# Designing a minibinder against a helix-turn-helix protein from Tahibacter aquaticus

The target is a helix-turn-helix protein from the bacterium Tahibacter aquaticus, and the site poses a mixed chemical problem. A greasy strip runs along its helices and into a loop, but arginines surround it. A binder has to bury oily side chains against the strip while offering the arginines something better than water. The binder here is a 77-residue minibinder made of short helices. Structures and binding effects alike are computed, plausible perhaps, but never measured.

Target sequence: MDLAGFIAQMRQKNQQSYRDIERLSGGLDHAYVWRLEKGDKGMPSAATIDKLSLALRLNTRQMQVFQLLTRTPIENSLCRLMLAREDLPWEDFEPVATMSFRDNCPCTEEGWLRLVEMVRSLQRRETAPA

Starting binder sequence: SSALAEVVREFLENLPPDIRSNPEEVITYVAFIVKIYFPLNGLSREERRRQREEVKDIMKEYDPDLFDEDYFDELLQ

This is the structural model for those sequences.
Amino acid sequence: MDLAGFIAQMRQKNQQSYRDIERLSGGLDHAYVWRLEKGDKGMPSAATIDKLSLALRLNTRQMQVFQLLTRTPIENSLCRLMLAREDLPWEDFEPVATMSFRDNCPCTEEGWLRLVEMVRSLQRRETAPA
Amino acid sequence: SSALAEVVREFLENLPPDIRSNPEEVITYVAFIVKIYFPLNGLSREERRRQREEVKDIMKEYDPDLFDEDYFDELLQ
């Protein structure tokens, strides 16, 4: 999942046209949004990200994923897990998502969840009283 | 015992059924958590080296016949 693919996925899930996004964002050019979805544009400004987030009606978890995608792509099964498990704290996902795995990532929702649960255990032990 | 060592021991004691008989995958998950832990805690190069050796000792204690130390070190590069 990259930024372009995420925008496409949210727009399609909401059944929005590019002109719908233009209207709902307060005037982001629909051709620009289409080029963003094609990967033909560089990283959007923070202001553009805010306009897109509003137009796409992102919830808190979707905004966290979208913001992370401005810095790095997210492996598809990890992205699905983040969006499916809003009950899991973002603090346990973020270290997993920003790590460089090269060619050895878990690459399944079960494999990613296992790693996230290990991170959760680390976080609890680092903050627990002696 | 460090939080890293405790998490590694807990993982090895409660291996998921789907990876239990695959030593390479077990080593891979241990390497993943080590790679996450080191930057999260701002560990010095010396402390990373010390904790890396502790994790290796834990892996050897768990199963000395199945721990490929060279593979583990390669994953941590």
């Amino acid at each position: 999942m990259d930024l372009a693919g995420f925008i496409a996925q949210m727009r399609q899930k909401n059944q929005q046209s590019y002109r719908d996004i233009e209207r709902l964002s307060g005037g982001l050019d629909h051709a620009y949004v289409w080029r963003l979805e094609k990967g033909d544009k560089g990283m959007p400004s923070a202001a553009t990200i805010d306009k897109l987030s509003l137009a796409l009606r992102l919830n808190t978890r979707q905004m966290q994923v979208f913001q992370l995608l401005t810095r790095t792509p997210i492996e598809n099964s990890l992205c699905r897990l983040m969006l499916a498990r809003e009950d899991l704290p973002w603090e346990d996902f973020e270290p997993v998502a920003t790590m460089s795995f090269r060619d050895n990532c878990p690459c399944t929702e079960e494999g990613w969840l296992r790693l996230v649960e290990m991170v959760r255990s680390l976080q609890r032990r680092e903050t627990a009283p002696a | 015992s460090s939080a890293l060592a405790e998490v590694v021991r807990e993982f090895l004691e409660n291996l998921p059924p789907d990876i239990r008989s695959n030593p390479e995958e077990v080593i891979t998950y241990v390497a993943f958590i080590v790679k996450i832990y080191f930057p999260l805690n701002g560990l010095s190069r010396e402390e990373r080296r010390r904790q890396r050796e502790e994790v290796k000792d834990i892996m050897k204690e768990y199963d000395p016949d199945l721990f490929d130390e060279d593979y583990f070190d390669e994953l941590l590069q």

On the target, Val96, Met99, Leu115, Met118, Val119 and Leu122 supply most of the greasy surface, with Phe101 in the neighboring loop. Arg102, Arg114 and Arg125 supply the positive charge. The starting binder lays helices 1 and 3 across this surface, with smaller contributions from helices 2 and 5. Each variant below is compared with the current lead, which at first is this starting design.

1. The first variant changes Val7, on helix 1 of the binder, to lysine. Bottom line on V7K: poorer predicted binding. In the current lead, Val7 packs against the target's Met118, Ser121 and Leu122. The variant has no reliably modelled pose, so lysine's own contacts can't be read. The likely problem is a charged side chain placed where a small greasy one was buried. The starting design stays in the lead.

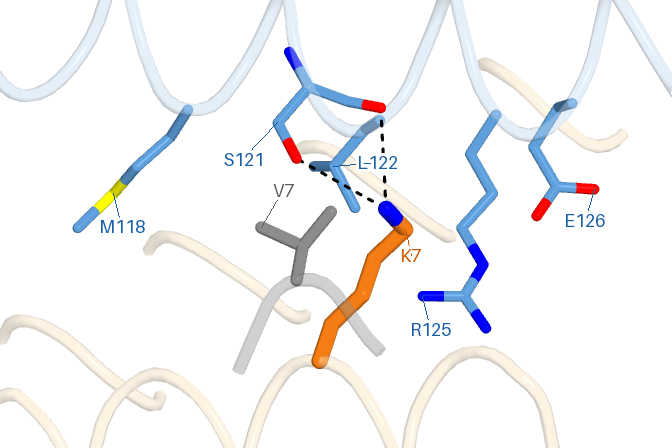
Close-up of V7K, with the old side chain in gray, the new one in orange and the target's Met118, Ser121, Leu122, Arg125 and Glu126 in blue. Dashes in these pictures mark polar contacts in a single prediction; the text goes by what most predictions agree on, which may be fewer bonds.

2. The next variant changes Phe32, on helix 3, to aspartate. With F32D introduced, the predicted affinity of the binder for the target falls sharply. Phe32 lies against the target's Met99, Phe101, Asn104, Cys105, Pro106 and Leu115, a largely nonpolar setting. The model can't place the variant with confidence. Aspartate is small and negatively charged, and probably pays heavily for losing water here without replacing the ring's contacts. The lead is unchanged.

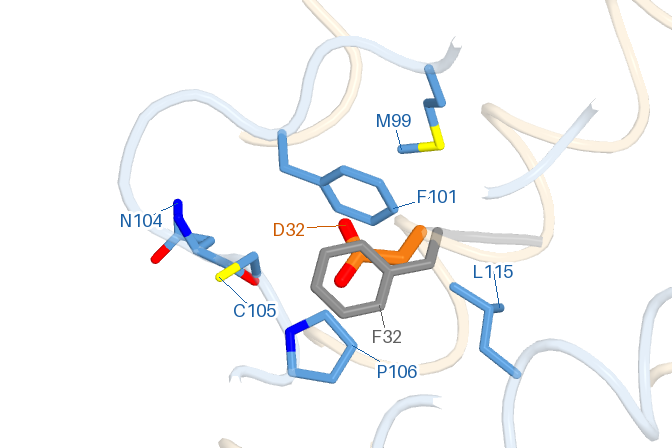
Close-up of F32D, laid onto the earlier design's pose, with the target's Met99, Phe101, Asn104, Cys105, Pro106 and Leu115.

3. This variant changes Ala3, near the start of helix 1, to methionine. A3M, applied to this binder, yields a looser predicted binder of the target. Ala3 makes a small contact with the target's Arg125 and Glu126. No dependable pose emerges for the variant, so where the methionine goes is unknown. A plausible reading is that the longer side chain crowds a spot that suits a small one. The change is dropped.

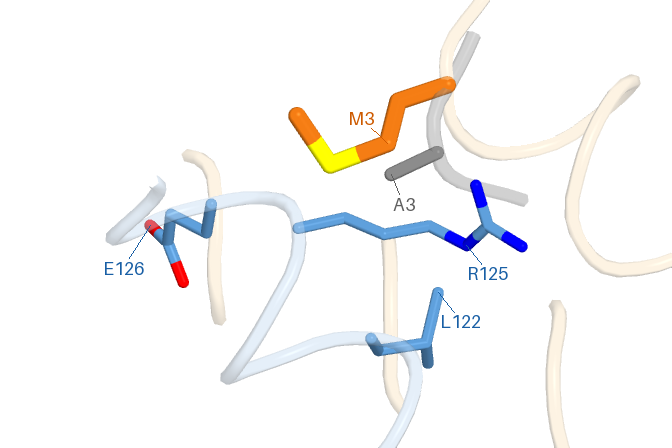
Close-up of A3M, with the target's Leu122, Arg125 and Glu126.

4. Here Ile36, on helix 3, becomes valine. Bottom line on I36V: poorer predicted binding. Ile36 packs against the target's Val96, Met99, Leu115 and Val119, in the middle of the greasy strip. The variant's pose is too uncertain to show which of those contacts survive. Valine is one carbon smaller, so it may simply cover less of that surface. Isoleucine stays.

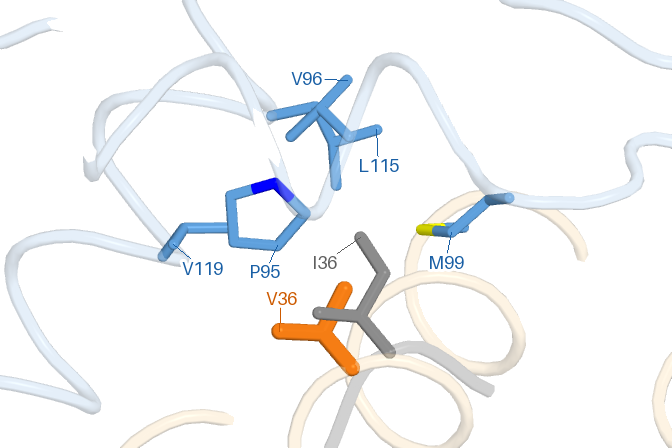
Close-up of I36V, with the target's Pro95, Val96, Met99, Leu115 and Val119.

5. Position 3 is changed again, this time from alanine to lysine. With A3K introduced, the predicted affinity of the binder for the target falls. The alanine's neighbors on the target are Arg125 and Glu126, one of each charge, so lysine could in principle be attracted or repelled. The model settles on no trustworthy pose. Because methionine also does worse here, added bulk is a simpler explanation than charge, though not a proven one. The lead stands.

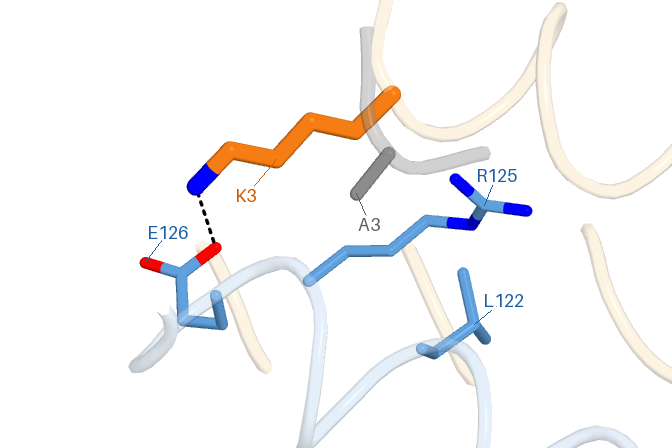
Close-up of A3K, with the target's Leu122, Arg125 and Glu126.

6. This variant changes Glu10, on helix 1, to lysine. E10K, applied to this binder, yields a looser predicted binder of the target. Glu10 forms a salt bridge with the target's Arg125 and a hydrogen bond with Ser121. Lysine leaves two positive charges facing each other at Arg125, and the binder's Val7 also loses its contact with the target's Met118. Swapping attraction for repulsion is the likely cause. Glu10 remains.

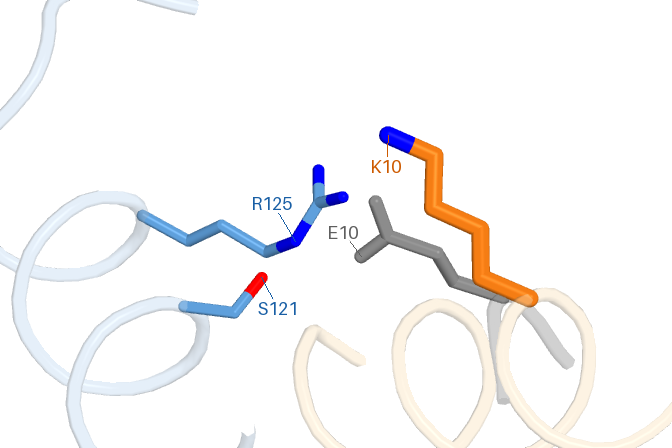
Close-up of E10K, with the target's Ser121 and Arg125.

7. Gln77, the last residue of the chain, becomes asparagine. Bottom line on Q77N: predicted binding essentially unaffected. The glutamine has no stable contact with the target, and the asparagine only grazes the target's Arg102. Both side chains are polar and uncharged, and little seems to depend on either at this loose end. With no gain to justify it, the change isn't carried forward.

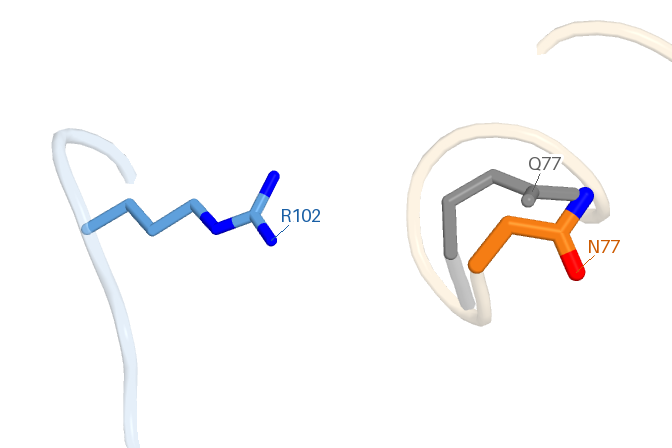
Close-up of Q77N, with the target's Arg102.

8. Glu10 is changed again, now to asparagine. With E10N introduced, the predicted affinity of the binder for the target falls. The salt bridge to the target's Arg125 and the hydrogen bond to Ser121 both disappear, and asparagine finds no lasting partner. Elsewhere, the binder's Glu6 loses packing on Arg125 and Phe32 loses its contact with Cys105. Asparagine is polar but neutral, which suggests that losing the negative charge is costly even without repulsion. The lead is unchanged.

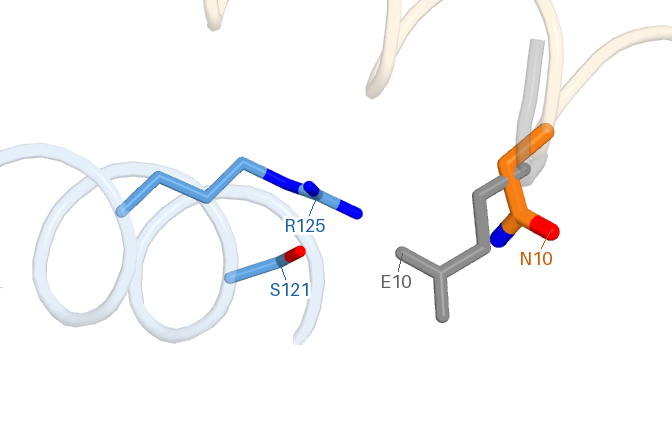
Close-up of E10N, with the target's Ser121 and Arg125.

9. Phe32 is now replaced by lysine. F32K, applied to this binder, yields a much looser predicted binder of the target. The phenylalanine's surroundings are as before: the target's Met99, Phe101, Asn104, Cys105, Pro106 and Leu115. Again the variant can't be placed reliably. Aspartate and lysine carry opposite charges and both do badly, so the likely trouble is charge of either sign in a mostly greasy setting. Phenylalanine stays.

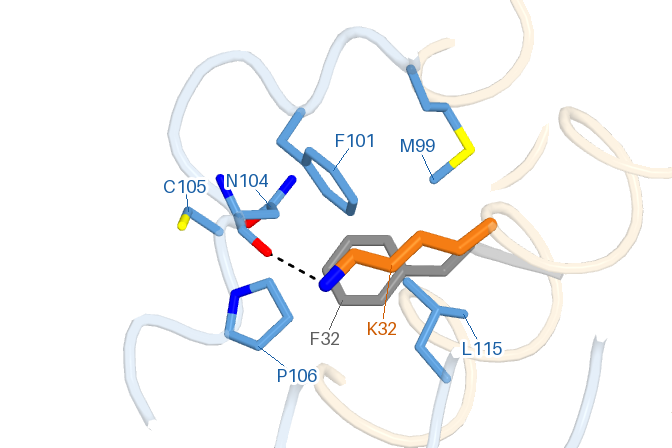
Close-up of F32K, with the target's Met99, Phe101, Asn104, Cys105, Pro106 and Leu115.

10. This variant changes Tyr29, on helix 3, to histidine. Bottom line on Y29H: much poorer predicted binding. Tyr29 packs on the target's Pro106, Gly111 and Arg114, and its side chain hydrogen-bonds to Arg114 and to the backbone of Gly111. The model offers no firm pose for histidine. Histidine is aromatic too, but smaller and more polar, and probably can't reproduce that combination of packing and hydrogen bonding. The tyrosine is retained.

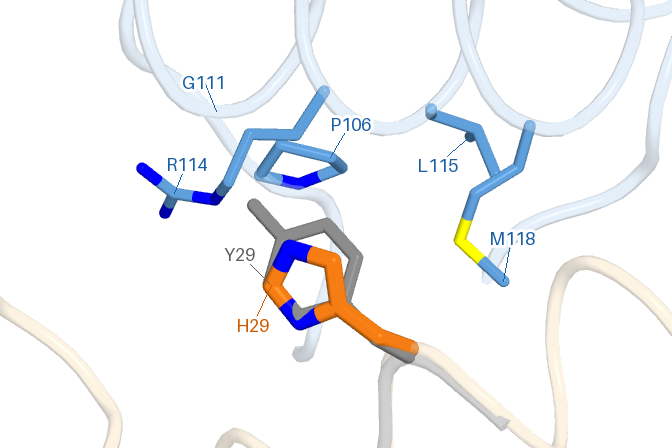
Close-up of Y29H, with the target's Pro106, Gly111, Arg114, Leu115 and Met118.

11. Leu4, on helix 1, becomes tyrosine. With L4Y introduced, the predicted affinity of the binder for the target falls. Leu4 sits at the margin of the interface, just touching the target's Leu122. The variant's pose is unclear, and so slight a starting contact explains little by itself. The larger ring may not fit beside the target, but that is a guess. Leucine stays.

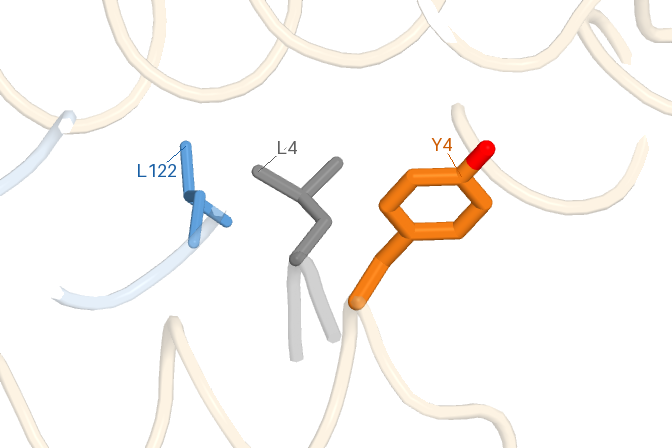
Close-up of L4Y, with the target's Leu122.

12. Tyr29 is changed again, this time to leucine. Y29L, applied to this binder, yields a looser predicted binder of the target. Leucine keeps packing on the target's Gly111 but loses Pro106, Arg114 and both hydrogen bonds. The binder's Asp18 also loses its salt bridge with Arg114, while Ile33 gains a contact with Leu115. Leucine is greasy but can't hydrogen-bond through its side chain, which probably accounts for part of the loss. The lead still has Tyr29.

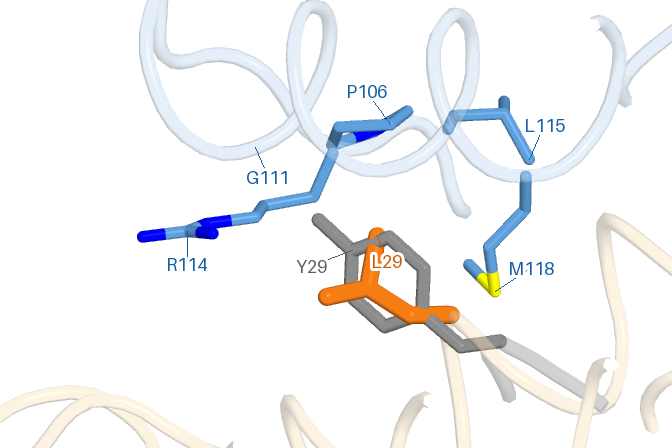
Close-up of Y29L, with the target's Pro106, Gly111, Arg114, Leu115 and Met118.

13. Phe32 is now changed to alanine. Bottom line on F32A: improved predicted binding. Alanine keeps contact with the target's Phe101 and Leu115 but gives up Met99, Asn104, Cys105 and Pro106. The binder's Thr28 gains packing on Asn104, while Tyr29 loses its hydrogen bond to Arg114. A count of contacts wouldn't foretell this result. Perhaps the ring was a tight fit, and a small, uncharged side chain relieves it. F32A is carried forward, so the current lead now has Ala32.

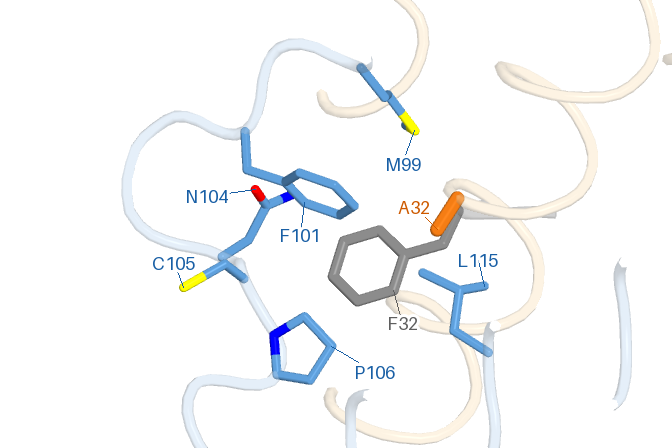
Close-up of F32A, with the target's Met99, Phe101, Asn104, Cys105, Pro106 and Leu115.

14. With Ala32 in place, Ile36 is again changed to valine. With I36V introduced, the predicted affinity of the binder for the target rises strongly. The whole binder shifts on the target. Val36 now packs on the target's Pro95 and Val119, Phe11 gains Leu122, and Pro16 and Ile19 both gain Met118. In exchange, Glu6 loses its salt bridge with Arg125, and Val7 loses Met118. The same change did worse beside Phe32, so its benefit seems to depend on context, perhaps because two smaller side chains let helix 3 settle differently. The lead now carries Ala32 and Val36.

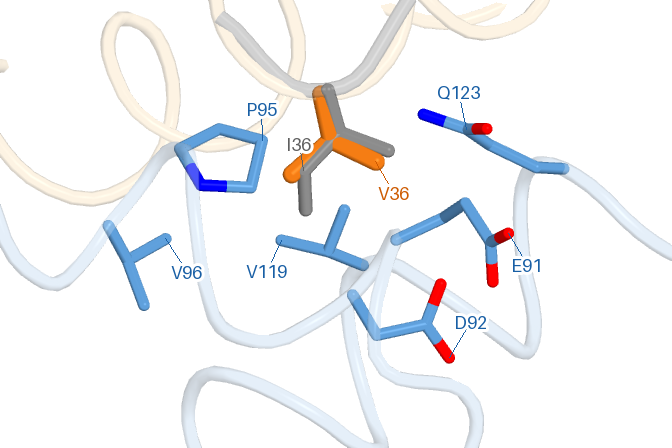
Close-up of I36V, with the old binder laid onto the new pose and the target's Glu91, Asp92, Pro95, Val96, Val119 and Gln123.

15. This variant changes Tyr71, on helix 5, to methionine. Y71M, applied to this binder, yields a much looser predicted binder of the target. In the current lead, Tyr71 packs on the target's Phe101 and Arg102, and its side chain hydrogen-bonds to Asn104 and to the backbone of Arg102. The variant has no convincing pose. Methionine can supply grease but not the hydroxyl group, so the lost hydrogen bonds are a likely cause. Tyr71 stays.

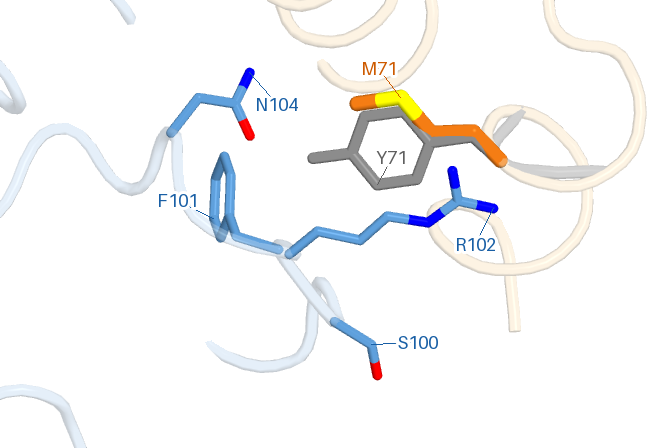
Close-up of Y71M, laid onto the earlier design's pose, with the target's Ser100, Phe101, Arg102 and Asn104.

16. Val36 is trimmed further, to alanine. Bottom line on V36A: poorer predicted binding. Alanine still touches the target's Pro95 but no longer reaches Val119. The binder's Ile19 loses Met118, and the Lys35 side chain loses its hydrogen bond to the backbone of Pro95. Alanine is probably too small to fill the space that valine does. The lead keeps Val36.

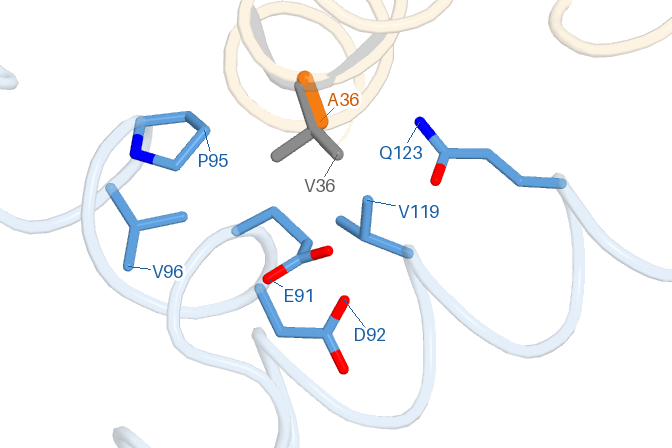
Close-up of V36A, with the target's Glu91, Asp92, Pro95, Val96, Val119 and Gln123.

17. Leu75, on helix 5, becomes tryptophan. With L75W introduced, the predicted affinity of the binder for the target falls sharply. Leu75 packs on the target's Met99 and Phe101; tryptophan keeps Phe101, swaps Met99 for Asn104, and comes with a shifted pose. Phe11 loses Leu122, and Pro16 and Ile19 lose Met118, while Ala3 and Glu6 regain Arg125 and Val7 regains Met118. The bulky ring may be too large for the lead's arrangement. Leucine remains.

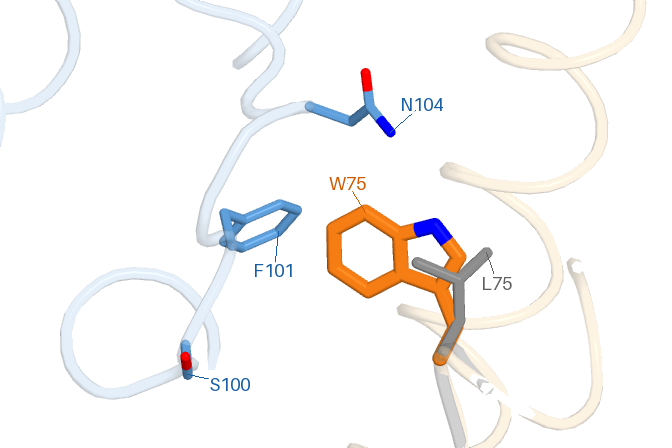
Close-up of L75W, with the old binder laid onto the new pose and the target's Ser100, Phe101 and Asn104.

18. This variant changes Glu24, on helix 3, to arginine. E24R, applied to this binder, yields a much looser predicted binder of the target. Glu24 touches the target through its own backbone, which hydrogen-bonds to Asn104; arginine has no stable contact. The pose shifts, costing Phe11 its contact with Leu122, Pro16 its contact with Met118 and Ile19 its contact with Arg114, while Glu6 regains its salt bridge with Arg125. Adding positive charge near an arginine-rich surface may hurt, but the contacts don't settle the cause. The lead holds.

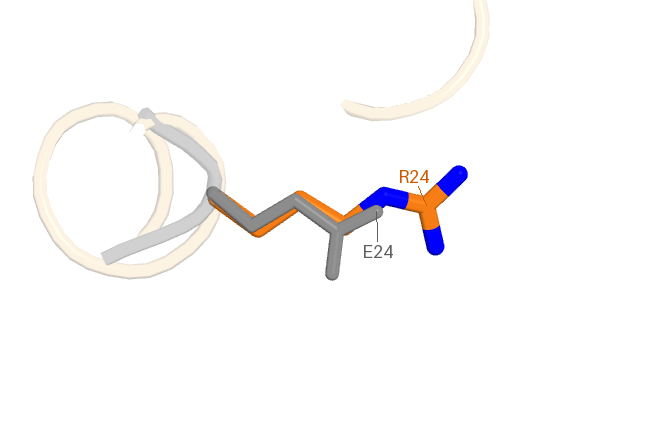
Close-up of E24R, with the old binder laid onto the new pose and no target residue close enough to be drawn.

19. Lys35, on helix 3, is changed to leucine. Bottom line on K35L: much poorer predicted binding. The lysine side chain hydrogen-bonds to the target's Thr98 and to the backbone of Pro95, and packs on Pro95 and Met99. Leucine keeps only Met99. The pose shifts again: Phe11, Pro16 and Ile19 lose Leu122, Met118 and Arg114 respectively, while Ala3 and Glu6 regain Arg125. Leucine can't make the lysine's hydrogen bonds, a likely part of the loss. Lys35 stays.

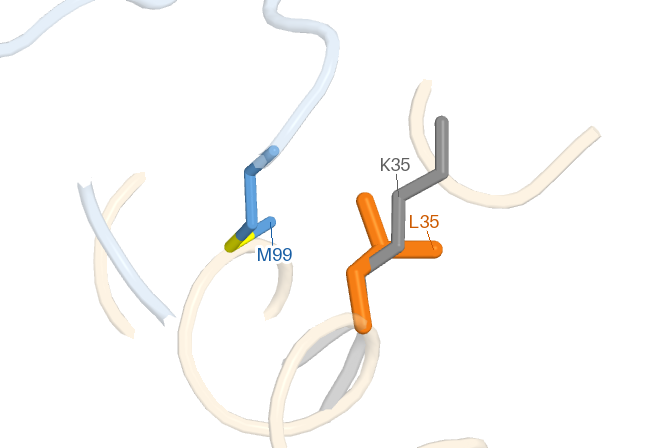
Close-up of K35L, with the old binder laid onto the new pose and the target's Met99.

The best design overall is therefore the one with F32A/I36V, predicted to bind far better than the starting design.

Final binder sequence: SSALAEVVREFLENLPPDIRSNPEEVITYVAAIVKVYFPLNGLSREERRRQREEVKDIMKEYDPDLFDEDYFDELLQ

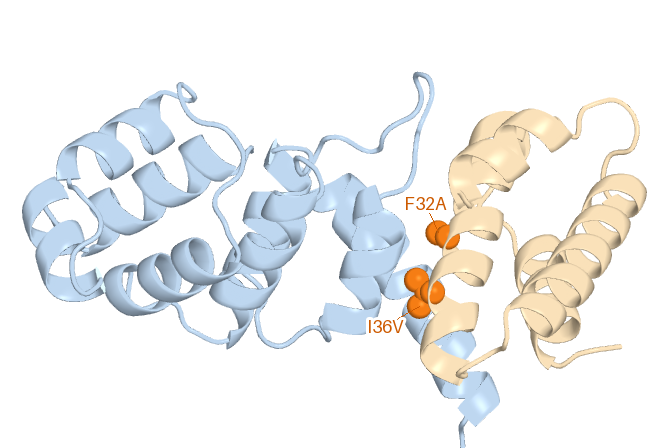
The whole final complex, with the target in pale blue, the binder in pale orange and the side chains that differ from the start as orange spheres.

What does this target want from a binder? The predictions favor a closely fitted helix 3. Position 32 does best with small, uncharged alanine; phenylalanine is worse, and aspartate and lysine are worse still. Position 36 wants a mid-sized greasy side chain. Valine beats both isoleucine and alanine once Ala32 is present, but isoleucine was better beside Phe32, so the two positions should be chosen together. Position 35 favors lysine, which combines packing with hydrogen bonds where leucine can't.

Around that core, helix 5 favors a tyrosine at position 71, for packing and hydrogen bonds near Arg102 and Asn104, and a leucine rather than a tryptophan at position 75. Glu24 is preferred to arginine, for reasons less clear.

The remaining lessons come from variants of the starting design, before the pose shifted, and carry over with less certainty. Helix 1 favored a greasy valine at position 7, a small alanine at position 3, leucine at position 4 and a negative charge at position 10, facing Arg125. The Glu10 salt bridge is still present in the final model. Tyrosine was preferred at position 29, although there it no longer makes its original hydrogen bonds. The chain's last residue hardly mattered.

What to avoid, on these predictions, is charge buried against the greasy strip, positive charge facing the target's arginines, and bulk added where the fit is already close. More contacts don't guarantee a better predicted binder: the gain at position 32 came with fewer contacts from that residue.